# Mutational analysis of a minibinder against a Streptomyces protein

The target is the aminodeoxyfutalosine deaminase/imidazolonepropionase-like composite domain-containing protein from Streptomyces.

Target sequence: MRTLHVAEHSPETAVLVSGASVAAVGPYDDLAAAHPSARTRRWPGILTPGLLNPYAPELLEATYHPDPREADTLGVDPIGGERARALFATDPARLGASARRGVQRLLAHGTVAVAGTLRTRPALDAVRRAPLAQGQRPPTLPGPPSLSPTPLILLPPLSPNSPARFAIFDVRDRQDLVSRGAGTCVATVLEGRLVYRAR

Starting minibinder: MRLLVESTPIDGGRRLTVRVFRPDGELLAEHEFEFRAGRIYLLTAEVDGEPAWLAFEVPASNDDRTRRQEVEVLR

In silico complex, binder last:
Amino acid sequence: MRTLHVAEHSPETAVLVSGASVAAVGPYDDLAAAHPSARTRRWPGILTPGLLNPYAPELLEATYHPDPREADTLGVDPIGGERARALFATDPARLGASARRGVQRLLAHGTVAVAGTLRTRPALDAVRRAPLAQGQRPPTLPGPPSLSPTPLILLPPLSPNSPARFAIFDVRDRQDLVSRGAGTCVATVLEGRLVYRAR
Amino acid sequence: MRLLVESTPIDGGRRLTVRVFRPDGELLAEHEFEFRAGRIYLLTAEVDGEPAWLAFEVPASNDDRTRRQEVEVLR
């Protein structure tokens, strides 16, 4: 089955997905006419190649993402710094589950790739299972780690036969994405699968 | 701002030529990089004396074609 994704404010960049791959990219009207049997998925906002987040070690190994069952004691927000170090030192088993929850937050921010060296097997496994692509970064980055960093970094444009990997943000255009940040993500697709959808 | 990224296969990777254009078509900068296959890289390219951040993916599969694409840099 083939799925044709199109977002309201980016009709020139519709994506025909076949299995785990991009079969075609282009204007929605052209692709819909050429592929009448494809299922259409319509989204608000704009369709993008998705984001690279360069803070993988900071977000997945130095930040604790609380278990929902701990919310009464630890809250729901990510915990960084000395508190995170203490939580991991007290119970090293927390790292794997925390890294998996961190990956889910990255997906909810339109992240399709991460950069930075991961040092722990559980964090590496979490990234691979998503699956998030992994990359290298410069030793020094501007600004603090964030799920919506400044600047936001897009991957290269989608092309035929590339992995079906992209993100959709409920914004008017790319400048509105910059202004409002990656939390505007409404869908993330990895290997042709919808791995995140906003409610 | 738009970047024209041209990537050409080389032994064990790709050569990336990044040309930076204003919307009106003026060429502002040109940079060249070489990458090993199978990785994503986060790079800087200088534009008007300031860094622009660019992600580039070198596919793991053998692809010996020259590729050319426009990339929008978010600032």
């Amino acid at each position: 089955m083939r799925t044709l994704h199109v977002a309201e404010h980016s009709p020139e960049t519709a994506v025909l997905v076949s299995g785990a791959s991009v079969a075609a990219v282009g204007p929605y009207d052209d692709l819909a006419a050429a592929h009448p049997s494809a299922r259409t998925r319509r989204w608000p906002g704009i369709l993008t190649p998705g984001l690279l987040n360069p803070y993988a070690p900071e977000l997945l190994e130095a930040t604790y993402h609380p278990d929902p069952r701990e919310a009464d004691t630890l809250g729901v927000d990510p915990i960084g710094g000395e508190r995170a170090r203490a939580l991991f030192a007290t119970d090293p088993a927390r790292l794997g589950a925390s890294a998996r929850r961190g990956v889910q937050r990255l997906l909810a921010h339109g992240t399709v790739a991460v950069a930075g060296t991961l040092r722990t097997r559980p964090a590496l496994d979490a990234v691979r299972r998503a699956p998030l692509a992994q990359g290298q970064r410069p030793p020094t980055l501007p600004g603090p780690p964030s799920l919506s960093p400044t600047p936001l970094i897009l991957l290269p444009p989608l092309s035929p036969n590339s992995p079906a990997r992209f993100a959709i943000f409920d914004v008017r255009d790319r400048q509105d994405l910059v202004s409002r940040g990656a939390g505007t993500c409404v869908a993330t697709v990895l290997e042709g699968r919808l791995v995140y959808r906003a409610r | 701002m738009r970047l024209l990224v041209e990537s050409t296969p080389i032994d064990g990777g790709r050569r990336l030529t990044v040309r930076v254009f204003r919307p009106d078509g003026e060429l502002l900068a040109e940079h060249e990089f070489e990458f090993r296959a199978g990785r994503i890289y986060l790079l800087t390219a200088e534009v008007d004396g300031e860094p622009a951040w660019l992600a580039f993916e070198v596919p793991a599969s053998n692809d010996d074609r020259t590729r050319r694409q426009e990339v929008e840099v978010l600032r």

All structures and effects described here are computed, not measured, and come from comparing predicted interfaces.

## 1. I40T and A55E

The starting binder is the first template, the design against which a mutant is judged. Its I40, on strand 4, rests against target G135 and L155 and forms a backbone hydrogen bond with Q136. Its A55, on strand 5, grazes target L52 and I153 to P156.

The mutant is predicted to bind far more weakly and cannot be placed reliably. Both mutations bring polar groups to a mostly hydrophobic surface, where shedding water is probably costly.

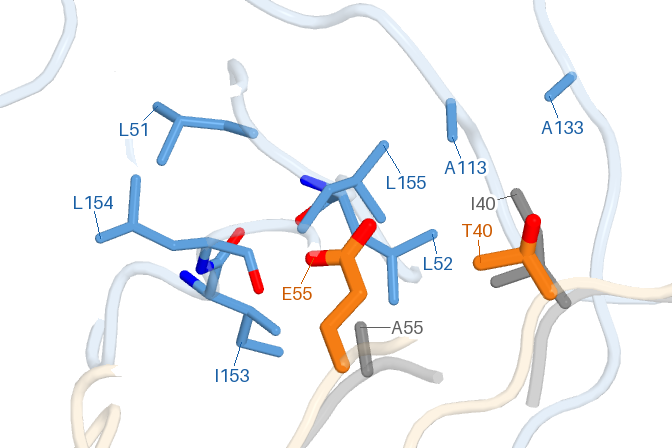
I40T and A55E overlaid on the template's pose near target L52, I153 and L155, with old side chains gray, new ones orange and target residues blue. In every panel, a dashed line is a polar contact in that particular model; the discussion ignores those that don't recur across predictions.

## 2. L42K and E70A

Binder L42, on strand 4, nestles among target L52, P54, R137, P138 and I153, and its backbone hydrogen-bonds to Q136. E70, on strand 6, only brushes target P157.

This mutant comes out far behind in the prediction, with no dependable binding mode. Burying a lysine charge in the leucine's largely apolar site is a likely cause, although E70A may contribute.

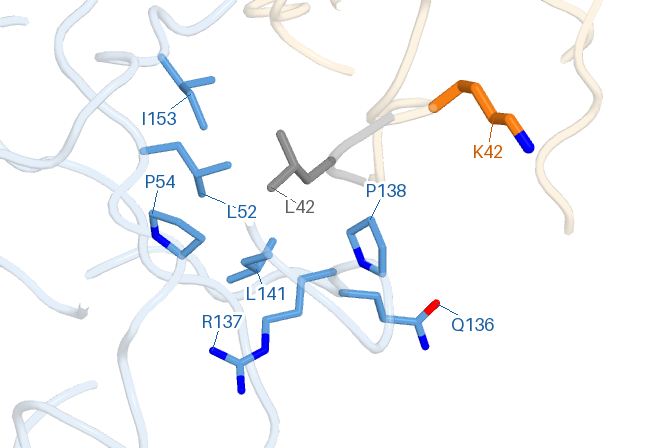
L42K overlaid on the template's pose among target L52, P54, P138 and I153.

## 3. E46P and Q69L

Binder E46, on strand 4, has no lasting contact with the target, and Q69, on strand 6, just reaches target P156.

The modelled interaction gets stronger, and this mutant becomes the template. Neither new residue touches the target consistently. Elsewhere, binder I40 gains a backbone hydrogen bond to target Q134, while L42 loses contact with target P54. The benefit may be indirect, perhaps through the binder's own conformation.

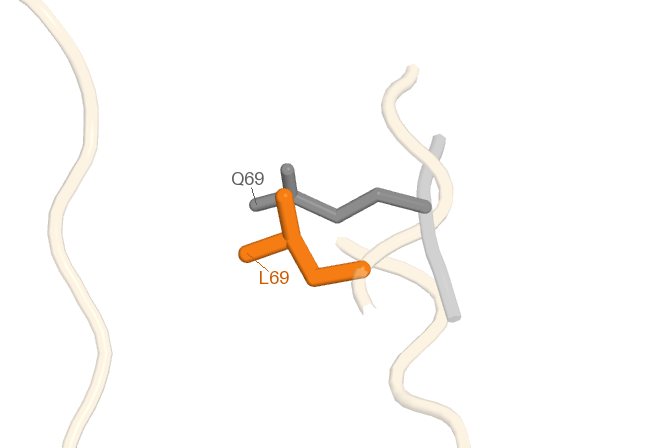
Q69L, with the old binder overlaid on the new pose and no target residue near enough to draw.

## 4. F33N and L74D

Binder F33, on strand 3, lightly touches target Q136. L74, near the C-terminus, lies against target L152, L154, R174 and V178.

The mutant scores below the template. Neither new side chain holds a contact, and although binder L42 regains target P54, the I40 bond to Q134 and the salt bridge from binder E72 to target R174 both disappear. Aspartate is probably a poor partner for the leucines and valine around this position.

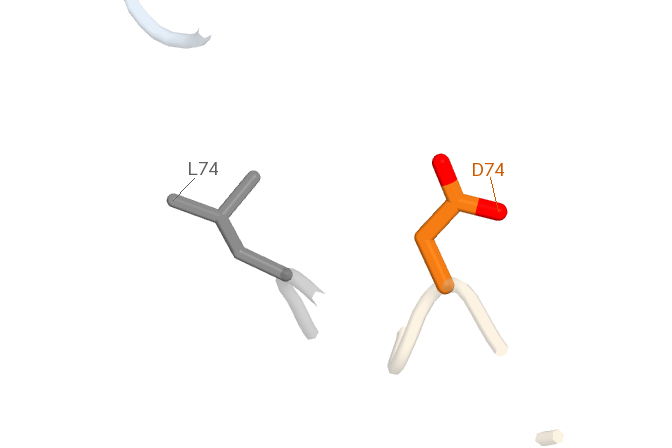
L74D, with the old binder overlaid on the new pose and no target residue within drawing range.

## 5. Y41F and A55L

In the template, Y41 on strand 4 skims target Q136, and A55 sits close to target L52 and I153 to P156.

The mutant is expected to be a much weaker binder, and its position is uncertain. Leucine, like glutamate earlier, is larger than alanine, so position 55 may simply lack room. Loss of the tyrosine hydroxyl could also matter.

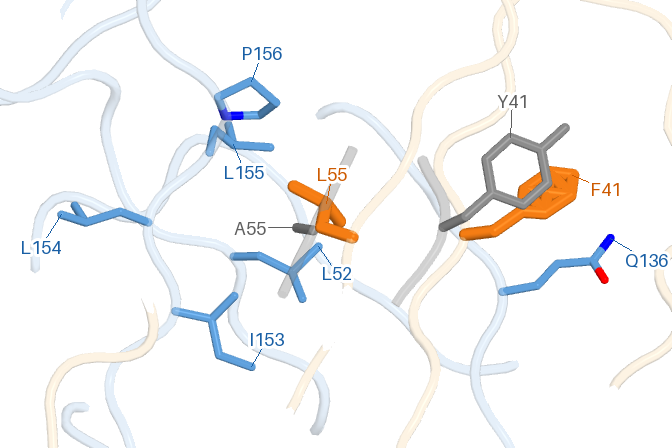
A55L and Y41F beside target L52, Q136 and I153 to P156.

## 6. I40D and W53S

Binder I40 now contacts target L52, A133 and L155, with backbone hydrogen bonds to Q134 and Q136. W53, on strand 5, covers target P138, L141, P142, P151 and I153.

Predicted binding becomes far weaker, and no convincing complex forms. Serine cannot replace the broad ring that lies against these prolines, and aspartate puts charge at a hydrophobic site. Either could be enough.

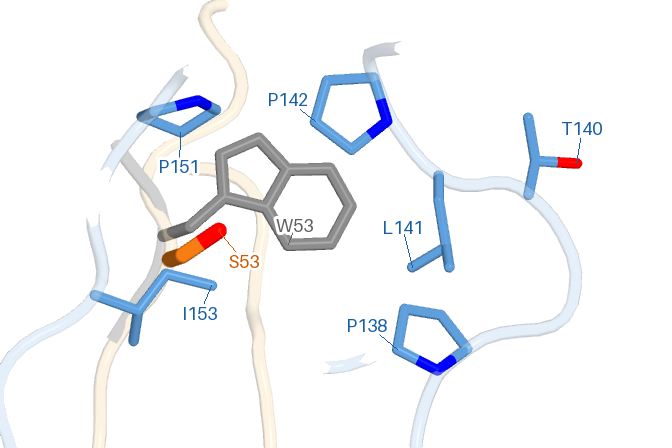
W53S overlaid on the template's pose beside target P138, L141, P142 and P151.

## 7. R39H and I40Q

Binder R39, on strand 4, lightly contacts target Q134 to Q136. Its neighbor I40 lies against target L52, A133 and L155 while pairing with the target backbone.

The mutant falls far behind in the prediction and has no well-defined placement. Glutamine is uncharged but polar, which suggests that this site disfavors polarity generally, though the histidine's share is unknown.

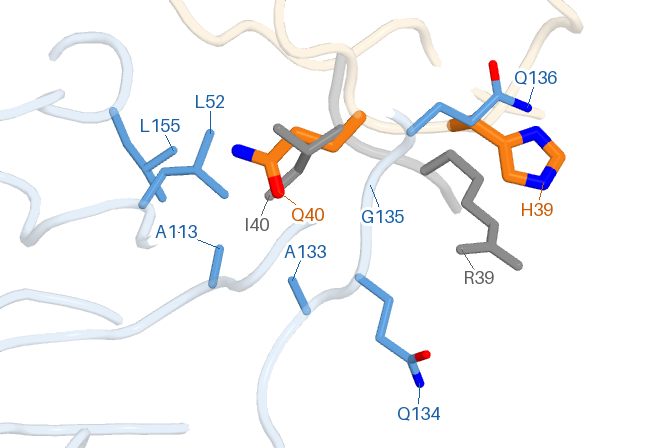
I40Q and R39H near target L52, Q134 to Q136 and L155.

## 8. R36Y and I40T

Binder R36 lies in a loop without steady target contact. I40 is again the residue facing target L52, A133 and L155.

This pair scores far below the template. Y36 reaches target Q136, and L42 recovers target P54. T40 keeps L52 and the backbone bond to Q136, but gives up A133, L155 and the Q134 bond. Threonine retains isoleucine's branched shape, so its smaller size and hydroxyl are plausible liabilities.

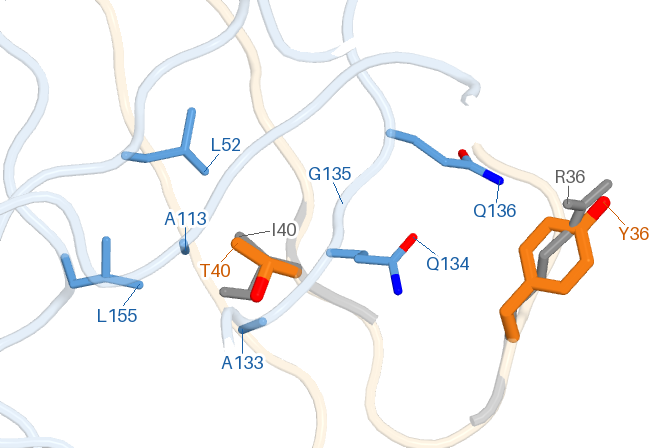
I40T and R36Y with target L52, A133, Q136 and L155.

## 9. R39T and L74A

Binder R39 grazes target Q134 to Q136, while L74 occupies the patch formed by target L152, L154, R174 and V178.

The modelled interaction gets weaker. T39 keeps the same light contacts, but A74 only just reaches L152, so lost hydrophobic packing is the likelier cause. A new hydrogen bond from binder E34 to target Q136 and restored contact between L42 and target P54 do not compensate.

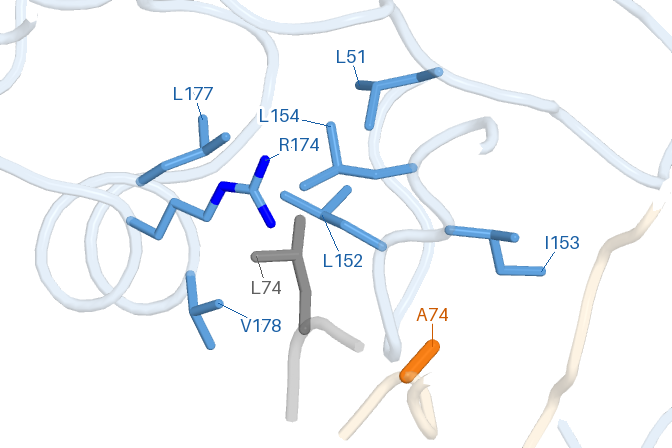
L74A facing target L152, L154, R174 and V178.

## 10. L54F and F56Y

Both binder residues lie on strand 5, where L54 brushes target I153 and F56 brushes target P156.

The mutant is predicted to bind much more tightly and becomes the template. F54 and Y56 make the same marginal contacts as before. Binder R39 now settles against target Q136 and L42 against target P54, while I40 loses its Q134 bond. These contacts do not readily explain so large a gain. The aromatic pair may reshape or stabilize the binder's sheet.

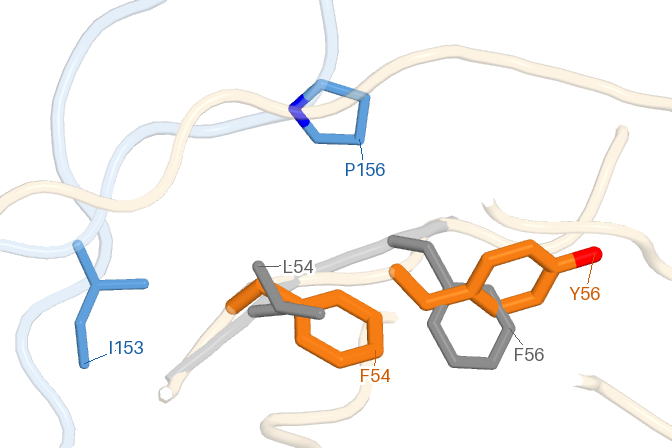
L54F and F56Y beside target I153 and P156.

## 11. E57R and E72F

Binder E57, on strand 5, forms a salt bridge with target R165. E72, on strand 6, lies against target R174 and forms another.

A far weaker binder is expected, and the model finds no trustworthy arrangement. Neither replacement can pair its charge with arginine, and R57 probably repels R165.

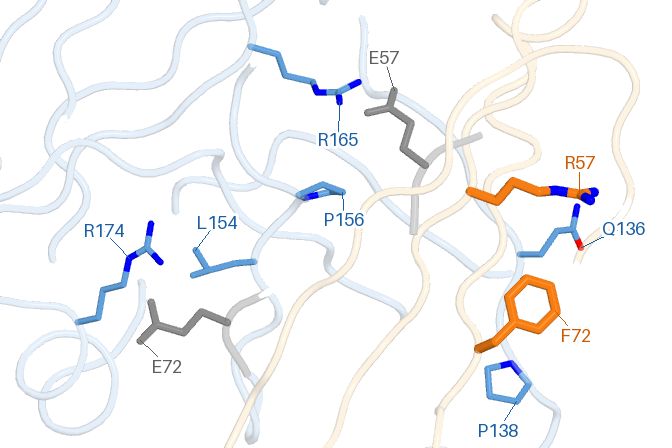
E72F and E57R overlaid on the template's pose near target R165 and R174.

## 12. G13F and I40L

Binder G13 is a loop residue with no persistent target contact. In this template, I40 touches target L52 and hydrogen-bonds to the Q136 backbone.

The mutant comes out behind in the prediction. L40 keeps both interactions and adds target G135, and F13 makes no steady contact. Binder E72 gains target L154, but R39 loses its packing against Q136. The contacts leave the cause unclear: isoleucine's branching may suit the strand better, or the loop may need glycine's flexibility.

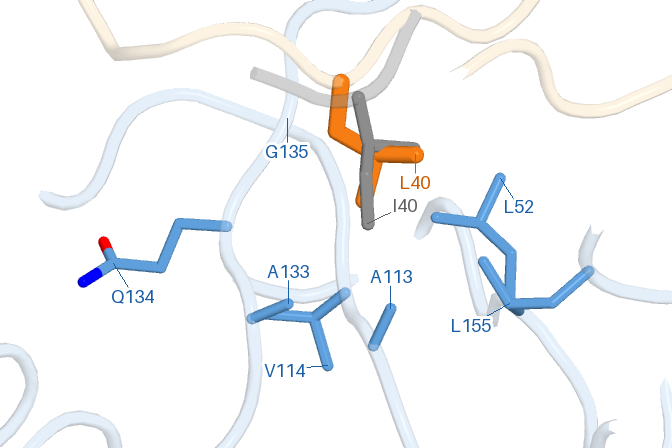
I40L near target L52, G135 and L155.

## 13. F54L and N62D

Binder F54, which grazes target I153, returns to leucine. N62 sits in a loop and makes no regular target contact.

The mutant scores far below the template and cannot be positioned with confidence. This fits a structural role for F54, but earlier templates bound in the model with leucine there, so the added charge at 62 may also be responsible.

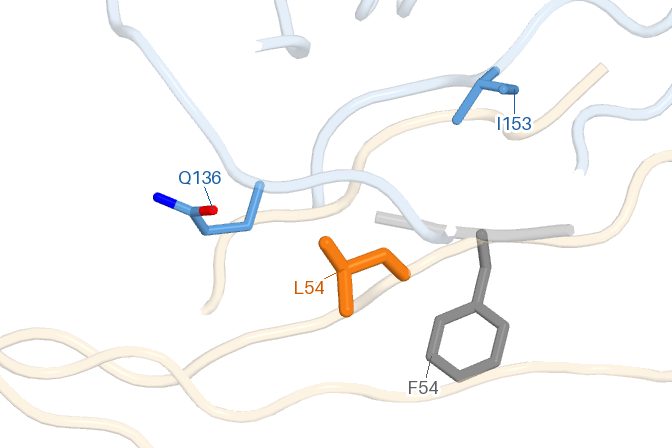
F54L overlaid on the template's pose beside target Q136 and I153.

## 14. E70I and L74V

Binder E70 skims target P157, and L74 contacts target L152, L154, R174 and V178.

The modelled interaction weakens sharply. I70 still skims P157, whereas V74 retains only V178. Valine seems too short to span the patch. Since the mutant carrying the still smaller alanine suffered less, albeit on an earlier template, E70I may add to the loss.

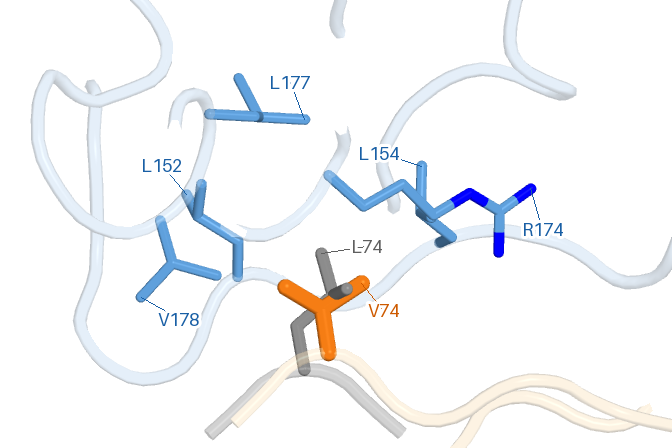
L74V facing target L152, L154, R174 and V178.

## 15. R39T and W53L

Binder R39 rests on target Q136, and W53 spreads across target P138, L141, P142, P151 and I153.

This mutant is predicted to bind far more weakly. T39 has no steady contact, and L53 keeps P142, P151 and I153 but loses P138 and L141. Hydrophobicity alone appears insufficient here without tryptophan's breadth, although R39T is not separated from it.

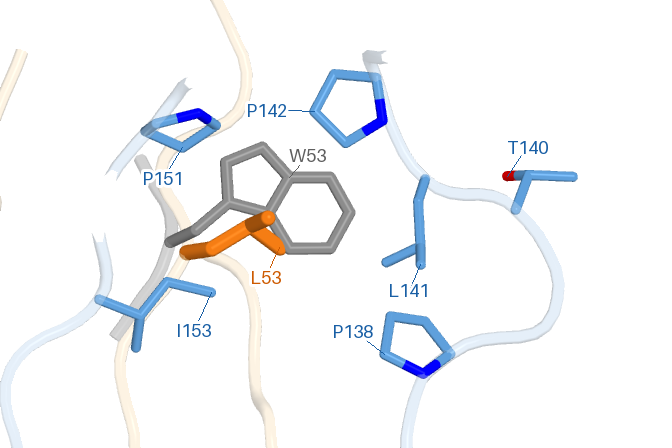
W53L against target P138, L141, P142, P151 and I153.

## What the predictions favor

The best design is mutant 10, which carries E46P, Q69L, L54F and F56Y. It is predicted to bind much more tightly than the starting binder, with a confidently modelled interface.

Final sequence: MRLLVESTPIDGGRRLTVRVFRPDGELLAEHEFEFRAGRIYLLTAPVDGEPAWFAYEVPASNDDRTRRLEVEVLR

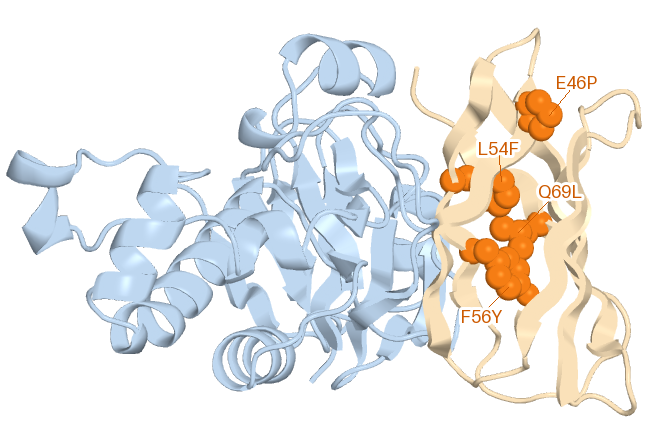
The final complex, with the target pale blue, the binder pale orange and side chains that differ from the start as orange spheres.

The predictions favor a binder strand that pairs with the backbone of target Q136, with R39 and Y41 resting on that residue. Hydrophobic side chains carry much of the interface: I40 against target L52, L42 among L52, P54, P138 and I153, the broad W53 ring across the proline-rich loops, and a full-length leucine at 74 against L152, L154 and V178. Acidic residues at binder positions 57 and 72 complement target R165 and R174.

Both improvements come from positions with little direct contact, favoring P46 with L69 and F54 with Y56. Because mutations are always paired, individual contributions remain inferences. With that caveat, the predictions argue against polar residues at binder positions 40 and 42, smaller ones at 53 and 74, anything bulkier than alanine at 55, and removing the negative charges that face the target's arginines.